Mutations in an antibody Fv modelled against an antibiotic biosynthesis monooxygenase

The target is an antibiotic biosynthesis monooxygenase from Candidatus Aeolococcus gillhamiae, possibly a single domain of it: MAVAFLFEAEGADGSQYDEVMRGIGRAELDSDTPEGIISHIAGPTATGWRVVDVWESEEQAGRFYGSESFQKAASILPAMQQHSWQLHRLETYKAVRATGA

The starting Fv has these heavy-chain and light-chain sequences: VH: EVQLQESGPSLVKPSQTLSLTCSVTGDSFTSGEWSWIRKFPGNKLEYMGYISSGGNTLYHPSLKSRISITRDTSKNQHYLQLSSVTTEDTATYYCANLNLGYWGEGTLVTVSA VL: DIVLTQSPATLSVTPGDSVSLSCRASQSVSIFLHWYQQKSHESPRLLIKYKFGRESGIPSRFSGSGSGTDFTLSINSVETEDFGMYFCQQSNSLISTFGGGTKLEIK

Computed backbone of the complex, before any changes:
């Protein structure tokens, strides 16, 4: 069952996010994607940073979030609020890559 | 190689303030959440609260009026203060970084007249 | 608070037995459920993070499974070093909570 996760880190910024992505081998778009990830959306909020991940299964998500490589890389972030929900519907209309911003 | 060590008095009188220090040595990171947890007689664990790398705190509602968690990042130390203690606050106190699975050795604090 | 209820309170087994330890949450905690071992005179040791994620250095005989409210720690072929207390912890809410523990002891 596909599942979505929301993470929000108050006080985090894009440079910290980029460092986490480098630490897990994902500095380049679409590089070293974790097994089972469907979508990864990240961007700033008024007070910090937000990530939404969509996974094929909870097991794949848990395996990645519990991995040593992710935990070491993410240790530079402030505490995160987190939520998850099972997907009722997932549709993708156009595949796009975020560039420059 | 990361080590956490609790320190402070092992005996505190009722109505006094319990003060503990958590010292972190080893790897040089200071990010993430730093938590205090206590274990009562009978093996019940209670999450007391945390302080984030940005200095934000969150406390268990049952302790909110009595608890303070602070830090000194230059010393790699975090501090717990619990005011107005009673014998029901007798417990082993741990500091931890739960995200990374690091726990201190724990320190028994007895509240007794 | 999210209440975590662990059962049984004590589990007596012979080395070589396979066992399952239960943790039930009063409301869904998604995958944000973690398992610890605590031996006598030691601090807690993280075994499983995010329901499924075995920590580095933890033997493969340990595994986690479950739903958003009913979780199981499985130990296949218990070894003598496995005896001790086991706790579950949820981090779905900002205020984390722990289960009451299961004591795994030699029969």
């Amino acid at each position: 069952m596909a599942v979505a996760f929301l993470f929000e880190a108050e006080g985090a910024d894009g440079s910290q996010y980029d460092e986490v992505m480098r630490g897990i081998g994902r500095a380049e778009l679409d590089s070293d994607t974790p097994e089972g990830i469907i979508s990864h959306i990240a961007g700033p909020t008024a007070t910090g940073w937000r990530v939404v991940d969509v996974w094929e299964s909870e097991e794949q998500a848990g395996r990645f979030y519990g991995s040593e490589s992710f935990q070491k890389a993410a240790s530079i972030l402030p505490a995160m609020q987190q939520h998850s929900w099972q997907l009722h519907r997932l549709e993708t209309y156009k595949a796009v890559r975020a560039t420059g911003a | 190689e990361v080590q956490l060590q609790e320190s402070g008095p092992s005996l505190v009188k009722p109505s006094q303030t319990l003060s503990l220090t958590c010292s972190v040595t080893g790897d040089s990171f200071t990010s993430g959440e730093w938590s205090w947890i206590r274990k009562f007689p009978g093996n019940k664990l209670e999450y007391m609260g945390y302080i984030s790398s940005g200095g934000n705190t969150l406390y268990h509602p049952s302790l909110k009026s009595r608890i303070s968690i602070t830090r000194d990042t230059s010393k790699n130390q975090h501090y717990l203060q619990l005011s107005s203690v009673t014998t029901e606050d007798t417990a082993t106190y741990y500091c931890a970084n739960l995200n990374l699975g690091y726990w201190g050795e724990g320190t028994l604090v007895t509240v007794s007249a | 608070d999210i209440v975590l209820t662990q059962s049984p309170a004590t589990l007596s087994v012979t080395p070589g037995d396979s066992v399952s330890l239960s943790c039930r949450a009063s409301q869904s905690v998604s995958i944000f459920l973690h398992w610890y071992q605590q031996k006598s005179h030691e601090s807690p040791r993280l075994l499983i993070k995010y329901k499924f994620g075995r920590e580095s250095g933890i033997p493969s005989r340990f595994s986690g499974s479950g739903s958003g409210t009913d979780f199981t720690l499985s130990i296949n072929s218990v070894e003598t070093e496995d005896f001790g207390m086991y706790f579950c912890q949820q981090s779905n809410s900002l205020i984390s909570t722990f289960g009451g523990g299961t004591k795994l002891e030699i029969k």

The site spans target helices, strands and a loop. Initially the light chain covers strand residues Phe5, Gln81, Gln82 and Ser84 and the helical stretch from Glu58 to Gly66, while the heavy chain meets Gln71, Ile76 and Ala79. Numbering is sequential along each chain. All structures and binding effects come from evaluating computer models, not from measurement.

1. Light-chain Ser30→Asn, Tyr50→Glu, Phe52→Val and Gly53→Arg together rank far worse than the starting design. No reliable binding pose emerges. Originally, Ser30 hydrogen-bonds to target Ser84, Tyr50 lies against target Gly62, Tyr65 and Gly66, and Phe52 covers target Glu58 and Glu59. Removing both CDR-L2 rings and adding an acid near an acidic helix are plausible causes, though neither is isolated.

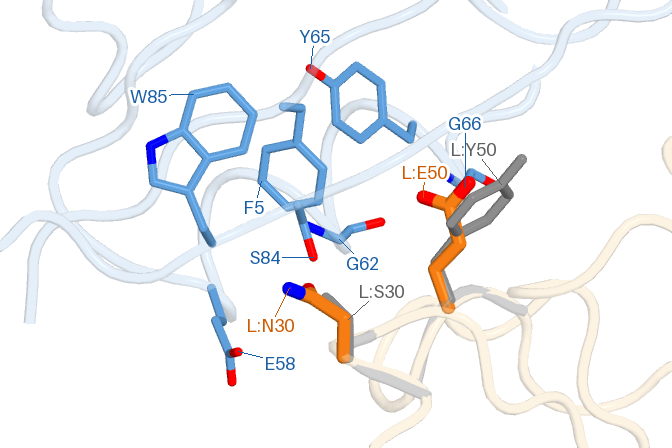
Light-chain Tyr50→Glu and Ser30→Asn, overlaid on the earlier pose near target Gly62, Tyr65, Gly66 and Ser84, with old side chains gray, new ones orange and target residues blue. Each close-up shows one of several predicted models, with close polar atoms joined by dashes; a bond that most other predictions lack is treated as absent in the text.

2. With heavy-chain Ser53→Tyr and light-chain Ile31→Asp, predicted affinity decreases sharply. The complex cannot be modelled with confidence. Ser53, in CDR-H2, has no consistent target contact, whereas Ile31, in CDR-L1, rests on target Phe5 and Glu58. Aspartate there would put a negative charge against an aromatic ring and another acid.

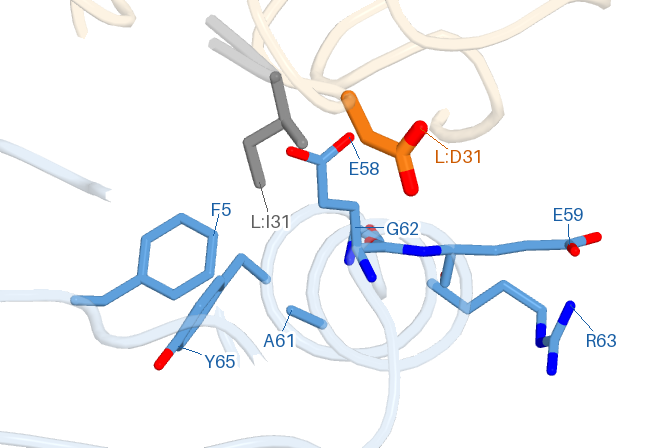
Light-chain Ile31→Asp with target Phe5, Glu58, Ala61 and Tyr65.

3. Heavy-chain Ser53→Leu leaves predicted binding essentially unchanged. The leucine only grazes target Ser75 and Ile76, apparently burying too little surface to matter.

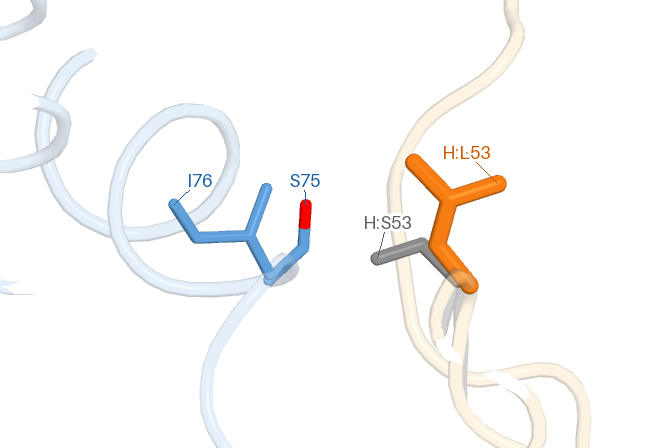
Heavy-chain Ser53→Leu near target Ser75 and Ile76, with the old binder overlaid on the new pose.

4. The combination of heavy-chain Ser52→Ala and light-chain Phe32→Leu, Lys49→Arg and Glu55→Ser is disfavored by the calculation. Ala52 gains contact with target Ala79 and framework Arg49 hydrogen-bonds to target Gln71, while Ser55 gives up a marginal contact. Leu32 reaches target Gln82 and His83 but leaves Phe5. Light-chain Ser91 also loses its backbone hydrogen bond to Gln82, and heavy-chain Tyr50 separates from Ala79. The losses around the strands may outweigh the gains.

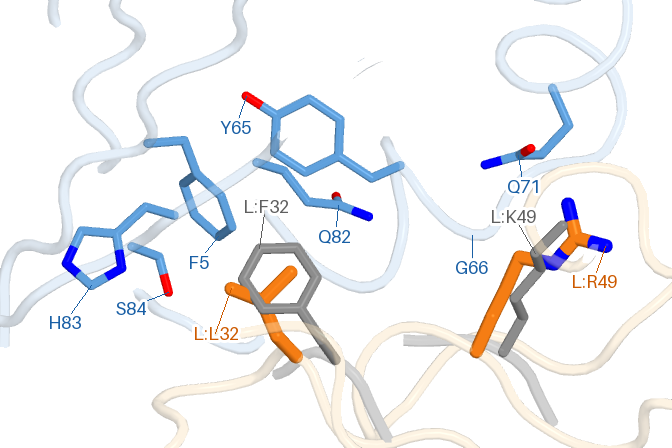
Light-chain Phe32→Leu and Lys49→Arg with target Phe5, Gly66, Gln71, Gln82 and His83.

5. Heavy-chain Ser53→Tyr alone ranks about level with the starting design. Neither side chain engages the target consistently. This tolerance points to light-chain Ile31→Asp as the likely liability in variant 2.

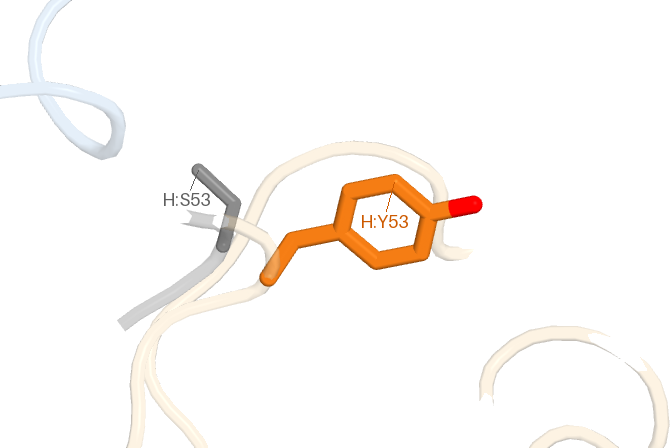
Heavy-chain Ser53→Tyr, with the old binder overlaid on the new pose and no target residue near enough to draw.

6. Heavy-chain Tyr50→Arg with light-chain Ile31→Val has no clear effect on predicted affinity. Arg50 keeps the contact with target Ala79, and Val31 still sits on target Phe5 and Glu58, suggesting that a smaller branched hydrophobe suffices. Heavy-chain Ser53 gains a hydrogen bond to the target Ser75 backbone, without net benefit.

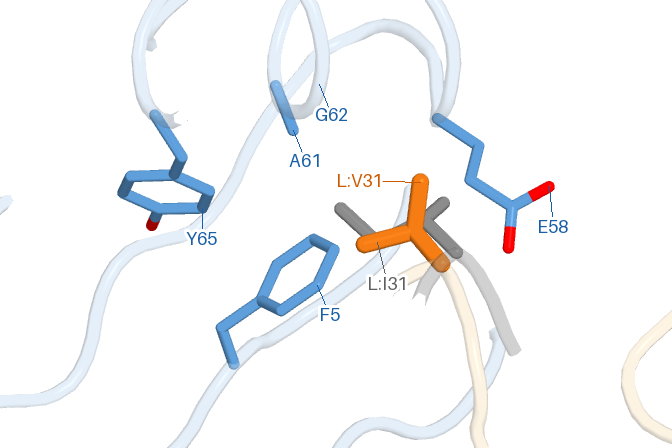
Light-chain Ile31→Val with target Phe5, Glu58 and Ala61.

7. A variant carrying heavy-chain Ser53→Val and light-chain Ser30→Ala, Ile31→Pro and Leu94→Phe is predicted to bind much more weakly. Its pose is uncertain. Alanine lacks the hydroxyl that bonds to target Ser84, proline may distort CDR-L1 over target Phe5, and phenylalanine adds bulk where Leu94 meets target Gln81. Any of these could contribute.

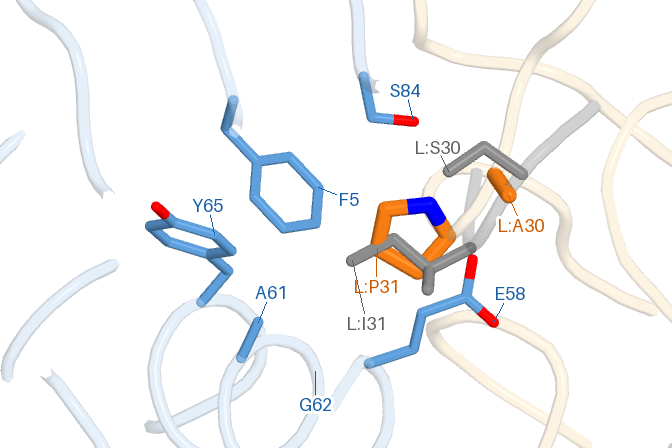
Light-chain Ile31→Pro and Ser30→Ala with target Phe5, Glu58 and Ser84.

8. Heavy-chain Asn99→Gly is strongly favored by the calculation and becomes the best design so far. This CDR-H3 position only brushes target Gln71, before and after. Heavy-chain Ser53 gains a hydrogen bond to the target Ser75 backbone, but that bond also appears in variant 6, so the contacts do not explain the gain. Removing the side chain may let the loop settle more easily.

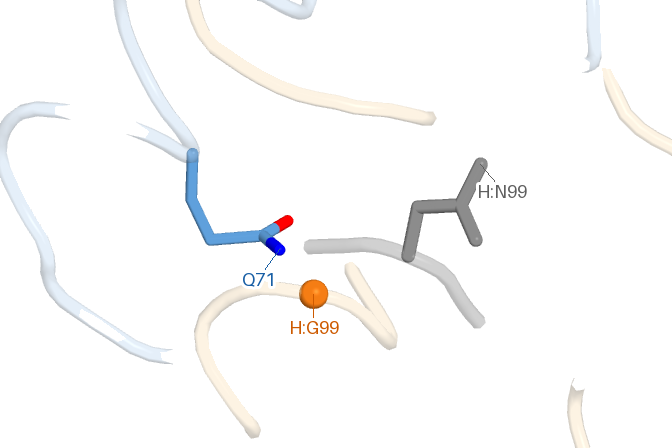
Heavy-chain Asn99→Gly beside target Gln71.

9. On the Gly99 background, heavy-chain Ser53→Ala ranks about the same. The serine's hydrogen bonds to target Ser75 and Ile76 give way to packing against both, while the bond between the two backbones persists. Heavy-chain Glu33 also settles against Ser75. The hydroxyl appears dispensable.

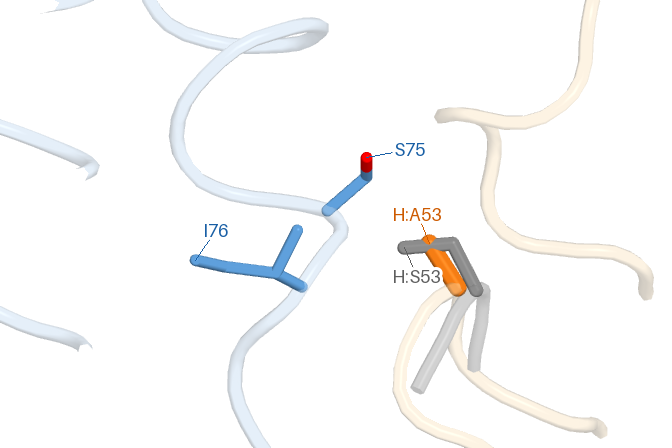
Heavy-chain Ser53→Ala with target Ser75 and Ile76.

10. Heavy-chain Ser53→Tyr and Tyr102→His, combined with light-chain Ser30→Arg and Lys49→Val, greatly reduce predicted binding. No dependable pose is found. Tyr102 lies only loosely against target Glu68, but the other three replaced residues hydrogen-bond to the target: Ser53 to Ser75 and Ile76, Ser30 to Ser84, and Lys49 to the Gly66 backbone. Disturbing these separate anchors at once may be responsible.

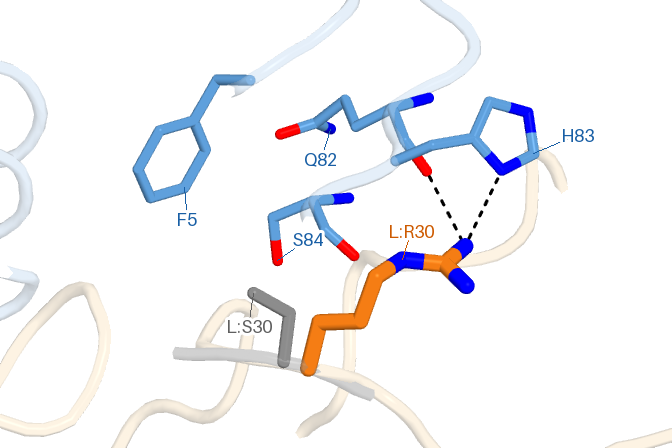
Light-chain Ser30→Arg with target Phe5, Gln82, His83 and Ser84.

11. Predicted affinity increases with heavy-chain Glu33→Ile and Asn56→Tyr, and both are carried forward. In CDR-H1, Ile33 packs against target Ser75, which the glutamate only skims. In CDR-H2, Tyr56 extends the asparagine's contact with target Pro78 to Leu77 and hydrogen-bonds to Gln16. Heavy-chain Ser52 and Gly54 gain bonds to the Ser75 backbone, while heavy-chain Tyr50 leaves target Ala79 and light-chain Leu94 leaves Met80. Better coverage of this largely nonpolar segment is a plausible shared cause.

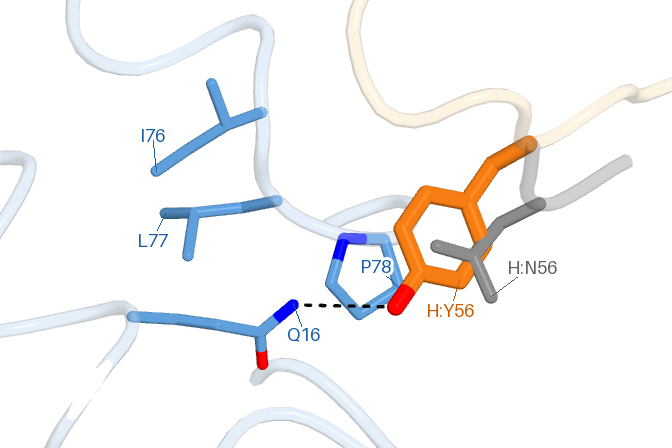
Heavy-chain Asn56→Tyr with target Gln16, Ile76, Leu77 and Pro78.

12. Light-chain Ser91→Thr is neutral in the calculation. This CDR-L3 residue bonds to target Gln82 through its backbone, and the added methyl group leaves that bond intact.

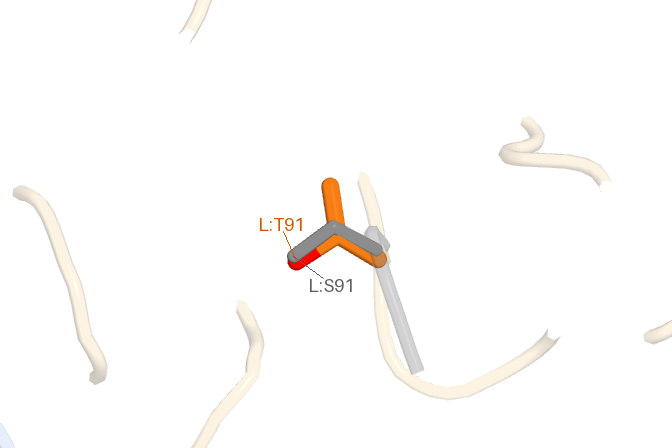
Light-chain Ser91→Thr, with no target residue near enough to draw.

13. Light-chain Phe32→Thr is predicted to bind more weakly than the best design so far. Threonine loses target Phe5 and scarcely reaches Gln82. The backbone bonds from light-chain Ser91 and Asn92 to Gln82 disappear, as does the bond from light-chain Tyr50 to target Gln71. As in variant 4, the ring seems to support neighboring hydrogen bonds as well as its own packing.

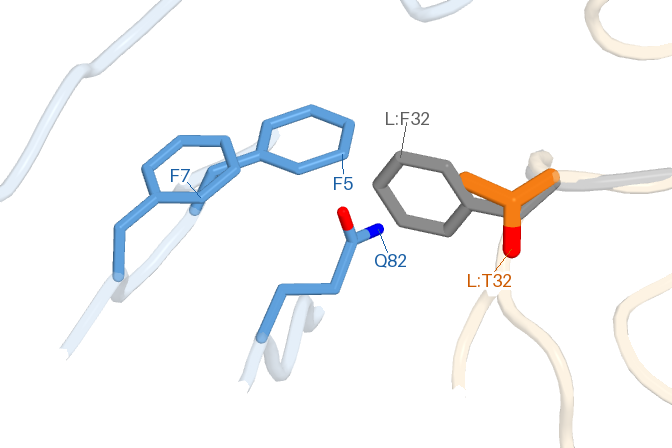
Light-chain Phe32→Thr with target Phe5, Phe7 and Gln82.

14. Pairing heavy-chain Ser53→Leu with light-chain Phe32→Tyr ranks far worse. Tyr32 keeps target Phe5 and Gln82 and adds a hydrogen bond to the latter. Leu53 packs on target Ser75 and Ile76, and heavy-chain Tyr50 regains Ala79, but heavy-chain Ser52 and Gly54 lose their bonds to Ser75. These exchanges hardly account for so large a drop. Burying the tyrosine hydroxyl may be costly, or leucine, tolerated in variant 3, may fit the altered CDR-H2 less well.

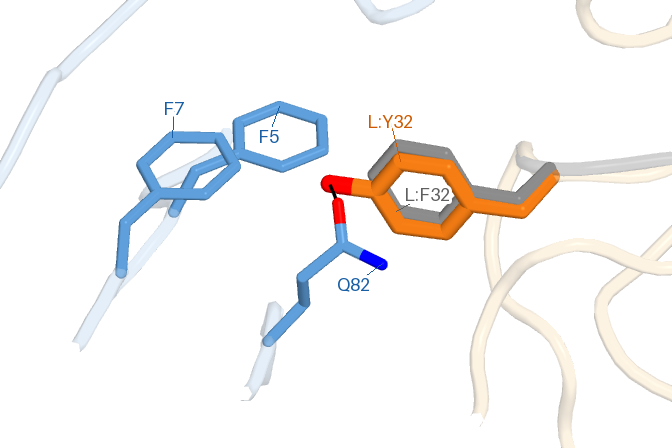
Light-chain Phe32→Tyr with target Phe5, Phe7 and Gln82.

15. With heavy-chain Phe29→Ile, Ser52→Asn and Ser53→Ala and light-chain Asn92→Leu, predicted binding is improved, and all four are retained. Asn52 bonds to the backbones of target Ser75 and Leu77, where serine reaches only Ser75. Ala53 packs on target Ser75 and Ile76 and bonds backbone to backbone with Ser75, as heavy-chain Gly54 loses its equivalent bond. Leu92 keeps its backbone bond to target Gln82 and adds packing. Position 29 remains without steady contact. Elsewhere, heavy-chain Tyr56 gains Ile76, and heavy-chain Asp27 approaches the like-charged target Glu68. Asn52 and Leu92 are plausible contributors, but neither is tested alone.

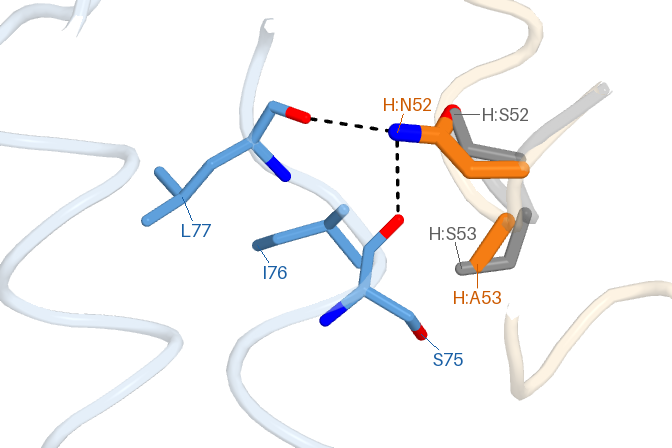
Heavy-chain Ser52→Asn and Ser53→Ala with target Ser75, Ile76 and Leu77.

16. Heavy-chain Gly99→Ala leaves predicted affinity about where it is. Alanine packs against target Gln71, but neighboring heavy-chain Leu100 loses that contact. Small size, rather than flexibility unique to glycine, may therefore be what suits position 99.

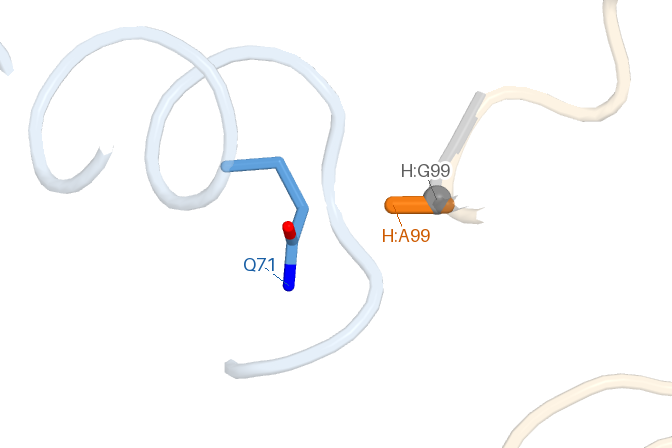
Heavy-chain Gly99→Ala beside target Gln71.

17. Heavy-chain Ile33→His, Asn52→His and Tyr56→Val with light-chain Phe52→Tyr rank worse than the best design so far. His33 gains target Pro78, Ala79 and a bond to the Leu77 backbone, and light-chain Tyr52 adds a bond to target Glu58. However, His52 packs on Leu77 and Pro78 without the asparagine's hydrogen bonds, Val56 no longer engages the target, and heavy-chain Ala53 detaches from Ser75. The loosened CDR-H2 probably outweighs the additions.

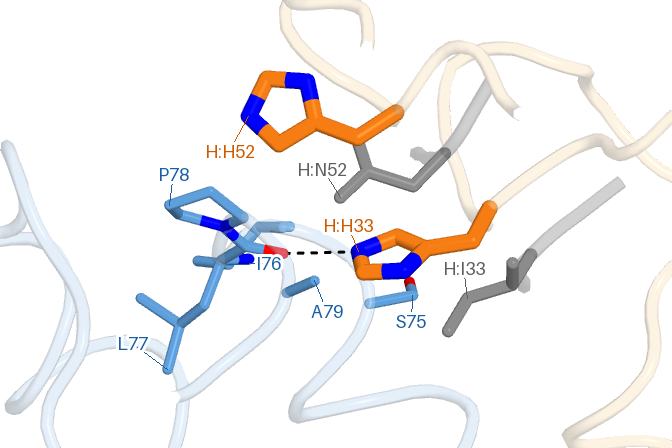
Heavy-chain Asn52→His and Ile33→His with target residues Ser75 through Ala79.

18. Predicted binding is reduced by heavy-chain Asn52→Ser with light-chain Phe52→Glu. Serine keeps the bond to the target Ser75 backbone but misses Leu77, and glutamate brings a negative charge beside target Glu58 and Glu59. Heavy-chain Tyr56 loses target Ile76 and light-chain Tyr50 loses its bond to Gln71, despite new packing on Lys72 and Glu58. Repulsion and lost hydrogen bonds may both contribute.

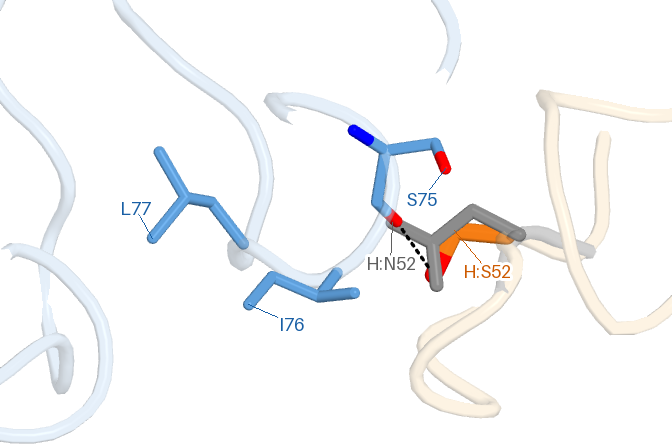
Heavy-chain Asn52→Ser with target Ser75, Ile76 and Leu77.

The best design overall is variant 15, which ranks far better than the start and has a confidently modelled interface. It carries heavy-chain Phe29→Ile, Glu33→Ile, Ser52→Asn, Ser53→Ala, Asn56→Tyr and Asn99→Gly, and light-chain Asn92→Leu.

Its sequences are: VH: EVQLQESGPSLVKPSQTLSLTCSVTGDSITSGIWSWIRKFPGNKLEYMGYINAGGYTLYHPSLKSRISITRDTSKNQHYLQLSSVTTEDTATYYCANLGLGYWGEGTLVTVSA VL: DIVLTQSPATLSVTPGDSVSLSCRASQSVSIFLHWYQQKSHESPRLLIKYKFGRESGIPSRFSGSGSGTDFTLSINSVETEDFGMYFCQQSLSLISTFGGGTKLEIK

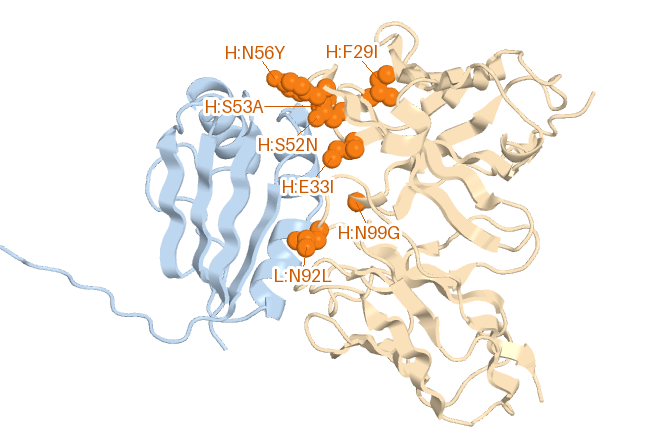
The final complex, with the target pale blue, the binder pale orange and side chains that differ from the start as orange spheres.

For the light chain, the predictions favor a branched hydrophobe at 31 and phenylalanine at 32 over target Phe5, with the backbones of 91 and 92 bonded to Gln82. They also favor retaining Ser30 against target Ser84, Lys49 and Tyr50 against Gly66, and Lys51 and Phe52 at the acidic Glu58 and Glu59, where Lys51 forms a salt bridge with Glu58. This support comes mostly from combined mutations, and Lys51 is never varied.

For the heavy chain, they favor a small residue at 99, the one gain traced to a single mutation, beside Leu100 on target Glu68, Gln71 and Lys72. Target Ser75 through Pro78 appears best served by nonpolar packing and bonds to its backbone, supplied by Ile33, Asn52, a small residue at 53 and Tyr56. The changes to avoid, on these predictions, are acids at light-chain 31, 50 or 52, proline at light-chain 31, a smaller side chain at light-chain 32, and new contacts gained at the expense of established backbone hydrogen bonds.